A binder at this site on Arabidopsis thaliana RNA polymerase II C-terminal domain phosphatase-like 3 (CPL3) faces mixed chemistry. Nonpolar methionine and leucine side chains lie among acids, lysines and exposed backbone groups, which give up water at a cost unless the binder supplies new partners. The binder here is a nanobody, and both chains are numbered sequentially as shown. All structures and binding effects are computed rather than measured, and may be mistaken.

Target sequence: FASQKLSLVLDIDHTLLNSAKFNEVESRHEEILRKKEEQDREKPYRHLFRFLHMGMWTKLRPGIWNFLEKASKLYELHLYTMGNKLYATEMAKLLDPKGVLFNGRVISKGDDGDPLDGDERVPKSKDLEGVMGMESSVVIIDDSVRVWPQHKMNLIAVERYLYFPCSRRQFGLLGPSLLEL

Starting nanobody, the first lead: EVQLVESGGGLVQPGGSLTLSCAASGFTFSHYYLAWYRQAPGKKRELVASIFSSGSTWYDDSVKGRFTISRDNAKNSVYLQMNSLRAEDTAVYYCARLETSPNGGYSDVWGQGTLVTVSS

Structure prediction before any mutation:
Amino acid sequence: FASQKLSLVLDIDHTLLNSAKFNEVESRHEEILRKKEEQDREKPYRHLFRFLHMGMWTKLRPGIWNFLEKASKLYELHLYTMGNKLYATEMAKLLDPKGVLFNGRVISKGDDGDPLDGDERVPKSKDLEGVMGMESSVVIIDDSVRVWPQHKMNLIAVERYLYFPCSRRQFGLLGPSLLEL
Amino acid sequence: EVQLVESGGGLVQPGGSLTLSCAASGFTFSHYYLAWYRQAPGKKRELVASIFSSGSTWYDDSVKGRFTISRDNAKNSVYLQMNSLRAEDTAVYYCARLETSPNGGYSDVWGQGTLVTVSS
Repeated sequence: FASQKLSLVLDIDHTLLNSAKFNEVESRHEEILRKKEEQDREKPYRHLFRFLHMGMWTKLRPGIWNFLEKASKLYELHLYTMGNKLYATEMAKLLDPKGVLFNGRVISKGDDGDPLDGDERVPKSKDLEGVMGMESSVVIIDDSVRVWPQHKMNLIAVERYLYFPCSRRQFGLLGPSLLEL
Repeated sequence: EVQLVESGGGLVQPGGSLTLSCAASGFTFSHYYLAWYRQAPGKKRELVASIFSSGSTWYDDSVKGRFTISRDNAKNSVYLQMNSLRAEDTAVYYCARLETSPNGGYSDVWGQGTLVTVSS
């Protein structure tokens, strides 16, 4: 099939970008971030965003724009997050401002909790339900192996992208974050 | 004890209006994002509208322009004004508290729901 593309399923957090809440960022780092954000606005392809309505900073992984451009020529791109639809929608707009990469192929699990099961209020795992095509023709890029209990042969696990100090602490890591370097 | 209690559901004709209310207790209301979800029979629960602690709002495309979410932090309440109702809006509507997370949110507290039926 000359025009058929494989599907590429992309995790968002710690794979393509890293986000931090305003109240998790120290004052000294806030000053650095504001300065970096002002300088970044002057560039044709931005990597650092301050979202007042969501109360968070978001830093895109270096090389993301070139990666998305190249991957879109080879794959049908899907975004897949454990976050809710609101978050997924905002991040999709951020990563695809022209609306030409994902074309509605955005999957969010954060709304899938079971209100009748106290221990199951939070979704636990991802699967390929809602991803079109043969399961054997799907490639997954995600920093977390454990959220894919059934599709490990499709998974390319990547190193977590941890820009903010609070994100390093979340994963129990010592030493400076990328923001601090 | 954390609680969300919905009210205001009922039977309404197509084109009509309803206001749903959700009373919250047991947490610092002003610090959380609130949302309305709905679930029609045999369908997956869907996010309808959300309101941030800042007062900013988000709407699903299916309700944009027809529904308005609002909050009153002094009364610990969130509201959903539903106008121009259609048969497809028939569902149980749930108020939910969103967990504030750097990687997005998910609903960690739900109300018991209030039924909205849009029918001739």

## Step 1: Y33→V + N103→Q + G105→D

Y33→V + N103→Q + G105→D comes out far behind the start in the prediction. Originally, binder Y33 in CDR1 hydrogen-bonds to the backbone of target M54, while in CDR3 N103 rests against target D13 and G105 shares a backbone hydrogen bond with target N84. The variant cannot be placed reliably, so its contacts are unknown. Valine cannot make tyrosine's hydrogen bond and aspartate restricts the backbone more than glycine, but no mutation can be blamed individually.

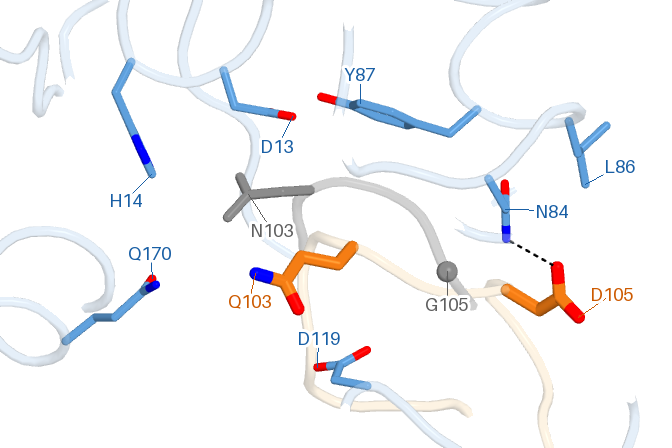
Binder N103→Q + G105→D near target D13, H14 and N84, with old side chains gray, new ones orange and target residues blue. These views use one predicted model apiece and draw its polar contacts as dashes; only those that persist from model to model count as bonds in the text.

## Step 2: Y33→F + W58→K + N103→S

The prediction puts Y33→F + W58→K + N103→S behind the start. Phenylalanine lacks the hydroxyl that bonds to target M54, and serine shortens the side chain touching target D13. Binder W58 in CDR2 lies against target K85 and L86, where lysine would put a like charge beside K85. Any of these could contribute, and no dependable model of the complex emerges.

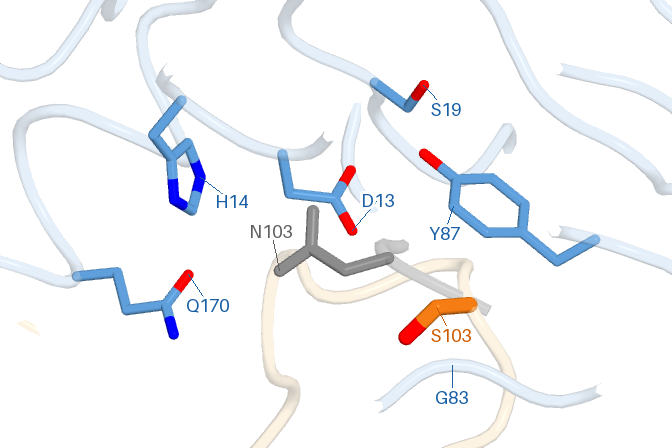
Binder N103→S near target D13, H14 and S19.

## Step 3: T100→D + N103→W

T100→D + N103→W also comes out behind, leaving the start as the current lead. Binder T100 hydrogen-bonds through its backbone to target K21, and N103 touches target D13. Aspartate might complement that lysine, whereas tryptophan might crowd the loop, but the variant's position is uncertain and the two effects cannot be separated.

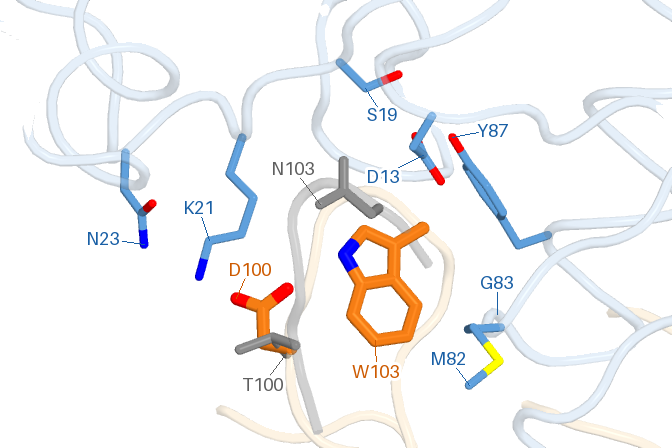
Binder T100→D + N103→W near target D13, K21 and Y87.

## Step 4: Y33→W + S54→G + P102→Q

Y33→W + S54→G + P102→Q comes out ahead in the prediction and becomes the current lead. Binder W33 keeps the hydrogen bond to the target M54 backbone and spreads its larger ring over target M54, M56, L86 and Y87, a largely nonpolar patch. In CDR2, S54 only grazes target H53, whereas G54 forms a backbone-to-backbone hydrogen bond with it. At position 102, proline's packing against target K21 gives way to glutamine's faint contact with target Q170.

Binder H31 also gains a hydrogen bond to target N23, although the salt bridges of binder K44 and D60 disappear, as does the backbone bond from T100 to target K21. Better nonpolar burial and backbone pairing plausibly outweigh these losses, but the credit belongs to the combination.

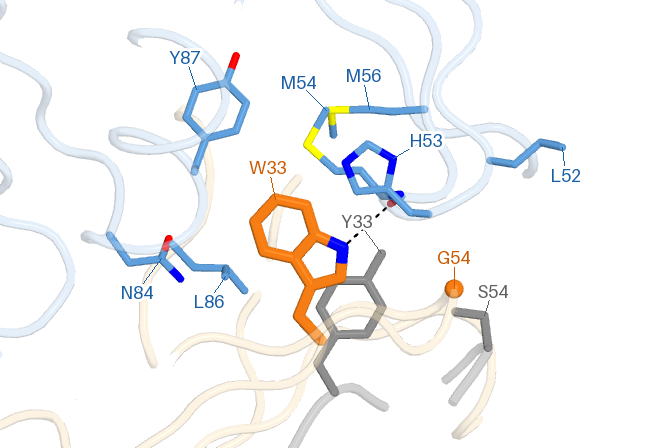
Binder Y33→W + S54→G near target H53, M54, M56, L86 and Y87.

## Step 5: N103→A

N103→A comes out level with the current lead and is not retained. In the lead, binder N103 shares a backbone hydrogen bond with target G83, while alanine merely brushes target H14 and Q170. Binder S101 gains packing against target M56 and Y87, but G105 loses its backbone bond to target N84, so the changes may cancel.

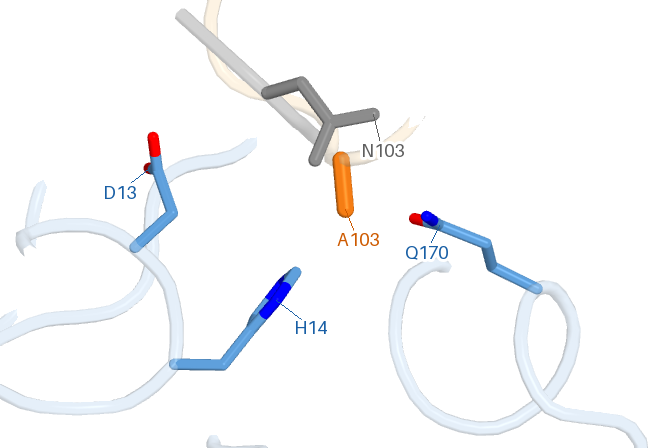
Binder N103→A near target D13, H14 and Q170.

## Step 6: H31→Y

With H31→Y, the prediction is essentially unchanged, and histidine stays. Both rings lie against target N23, but only histidine hydrogen-bonds to it. New bonds from binder Q102 to target H14 and E24, and a salt bridge from binder K44 to target D112, may compensate.

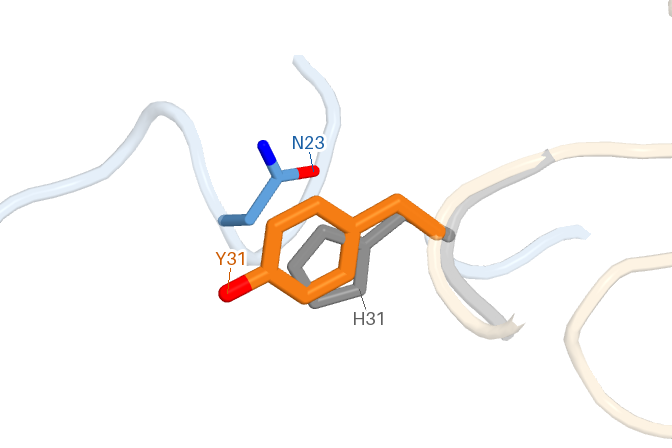
Binder H31→Y beside target N23.

## Step 7: T100→K

T100→K falls far behind the current lead in the prediction. Binder T100 sits just within reach of target K21, and the lysine variant finds no reliable placement. Repulsion between the lysines is a plausible cause, as is a lack of room for the longer side chain.

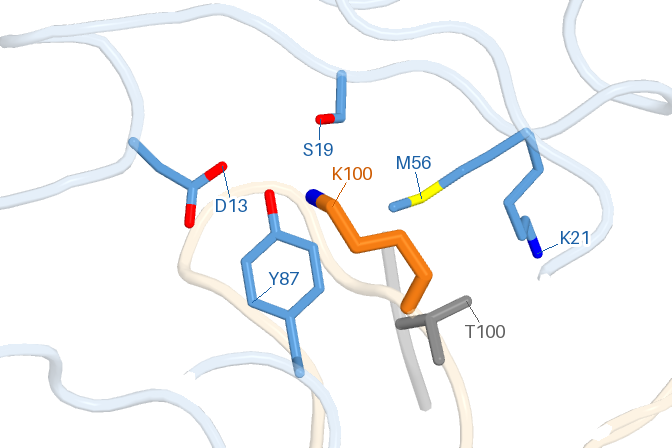
Binder T100→K near target K21, M56 and Y87.

## Step 8: N103→G

N103→G comes out far ahead in the prediction and is carried forward. Asparagine's backbone bond to target G83 goes, and glycine makes only light contact with target D13, S19, M56 and Y87. The gains appear elsewhere: binder T100 settles against target K21, Q102 against target H14, and the H31 backbone bonds to target K21.

Since alanine makes no difference here, shortening the side chain is an insufficient explanation. Glycine may permit a backbone shape or a close approach that even a methyl group prevents.

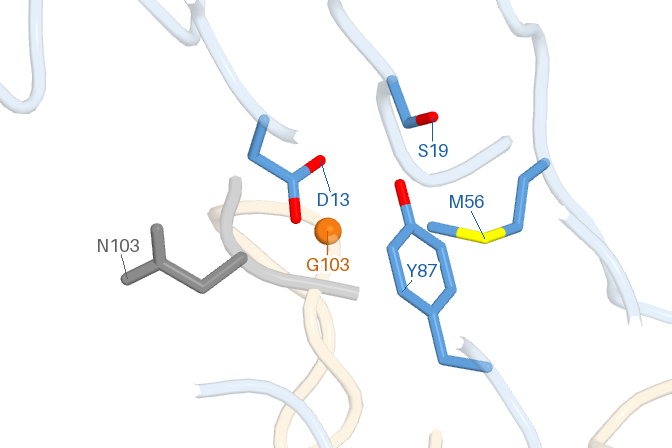
Binder N103→G near target D13, S19, M56 and Y87, with the old binder overlaid on the new pose.

## Step 9: S50→R

The prediction places S50→R far behind the current lead. Binder S50 in CDR2 sits against target L86, and the arginine variant yields no trustworthy complex. A long, charged side chain probably fits poorly so close to a nonpolar leucine.

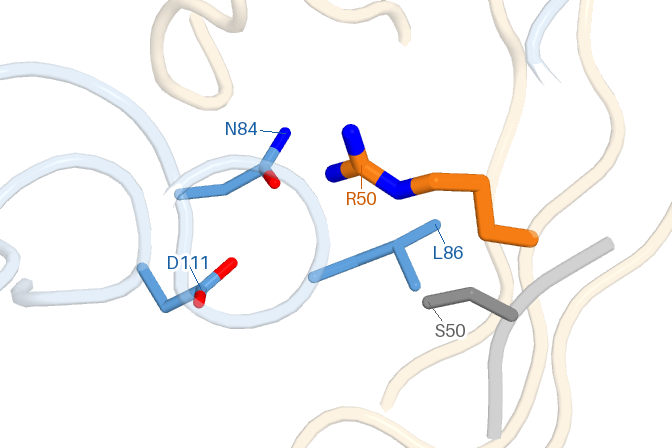
Binder S50→R near target N84, L86 and D111.

## Step 10: Y106→H

Y106→H finishes about even with the current lead, which keeps tyrosine. Binder Y106 leans on target V122, whereas the smaller histidine only skims target G110 and V122. Binder Q102 gains a hydrogen bond to target S167 as binder R45 loses one to target G113. The tyrosine's packing appears dispensable or readily offset.

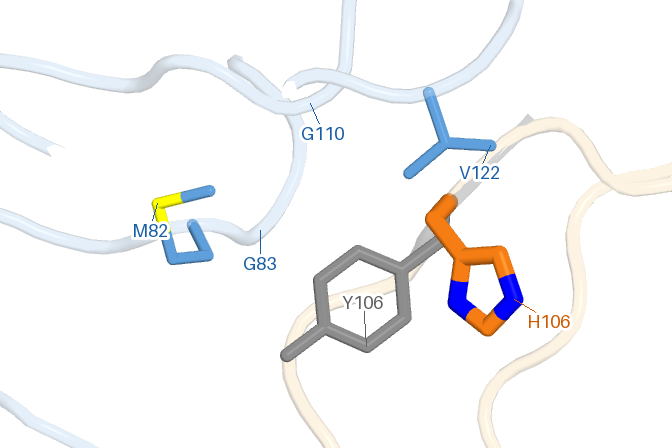
Binder Y106→H near target M82, G83, G110 and V122.

## Step 11: S50→G

S50→G comes out ahead in the prediction and joins the current lead. Serine's packing against target L86 dwindles to a marginal contact, binder W110 loses contact with target R121, and binder E99 approaches the like-charged target E24. These contacts do not explain the gain. Together with the arginine result, it suggests that this position favors minimal bulk.

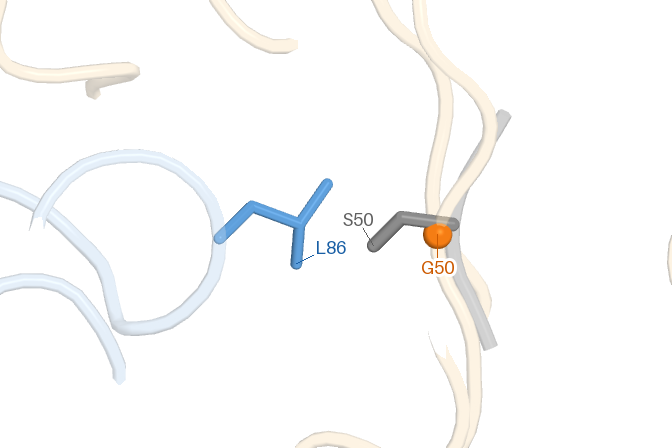
Binder S50→G beside target L86.

## Step 12: W58→R + L98→K

W58→R + L98→K lands far behind in the prediction. In the current lead, binder W58 covers target K85 and L86, and L98 lightly touches target N84 and L86. The variant's binding geometry is unresolved. Trading nonpolar groups for positive charges around a leucine and a lysine is probably unfavorable, though neither mutation is tested alone.

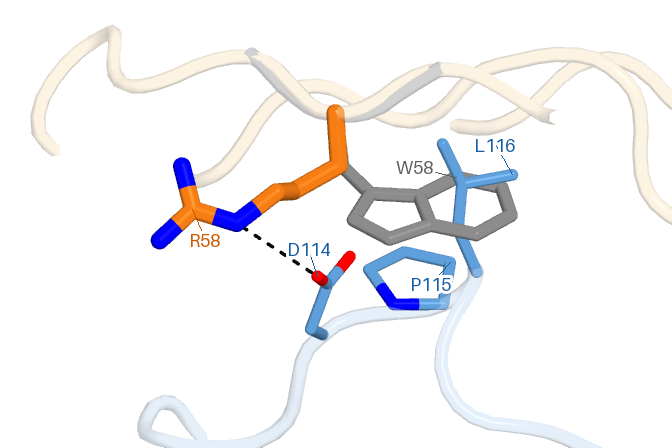
Binder W58→R with target D114, P115 and L116, the old binder overlaid on the new pose.

## Step 13: Y32→E

Y32→E comes out neither ahead nor behind and is set aside. Tyrosine scarcely reaches target K21, while glutamate forms a salt bridge with it. However, binder E99 loses its own bridge to that lysine, and binder H31 loses its hydrogen bonds to target K21 and N23. The new pair seems to replace existing interactions without adding to them.

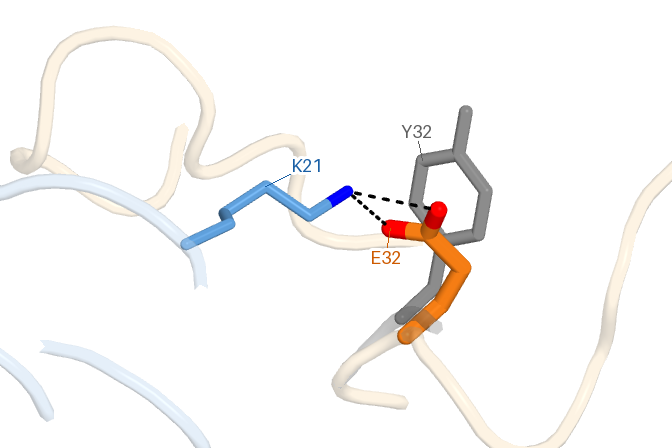
Binder Y32→E beside target K21.

## Step 14: Q102→S

Q102→S roughly ties with the current lead in the prediction, so glutamine remains. Binder Q102 hydrogen-bonds to target H14 and Q170 and lies against target F171, whereas serine only grazes target D13, H14 and Q170. New contacts from binder S101 to target Q170, and from binder R45 and W110 to target R121, may make up the difference.

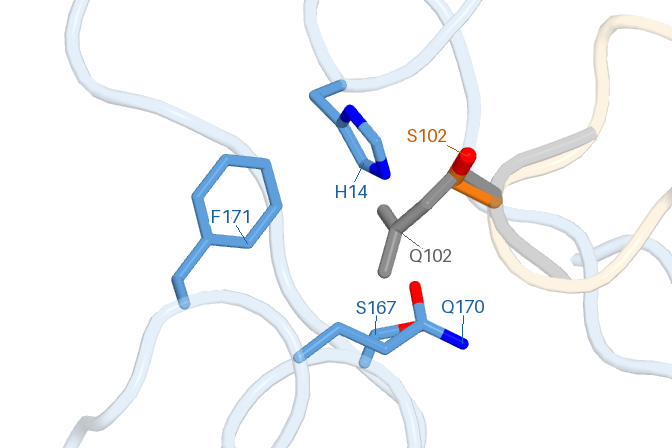
Binder Q102→S near target H14, S167, Q170 and F171.

## The best design and what the predictions favor

The best design, from step 11, carries Y33→W + S50→G + S54→G + P102→Q + N103→G. It comes out far ahead of the start in the prediction, with a confidently modelled interface.

Final sequence: EVQLVESGGGLVQPGGSLTLSCAASGFTFSHYWLAWYRQAPGKKRELVAGIFSGGSTWYDDSVKGRFTISRDNAKNSVYLQMNSLRAEDTAVYYCARLETSQGGGYSDVWGQGTLVTVSS

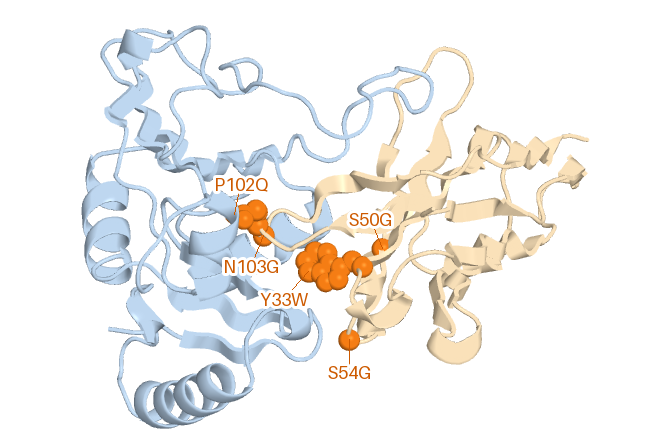
The whole final complex, with the target pale blue, the binder pale orange and side chains that differ from the start as orange spheres.

The predictions favor a binder with aromatic side chains at W33, F52 and W58 covering the region around target M54 and L86, and with G54 pairing with the backbone of target H53. The evidence for positions 33, 54 and 58 comes from combined mutations. Framework Y37 and R45 add hydrogen bonds around target D111, and the G104 and G105 backbones engage target N84, although none is tested individually.

The clearest preference is for glycine at binder positions 103 and 50, while positions 31, 32, 102 and 106 tolerate the alternatives tried. The predictions disfavor long, positive side chains at positions 50 and 100, and possibly 58. They also suggest judging any new hydrogen bond or salt bridge against the contacts it displaces.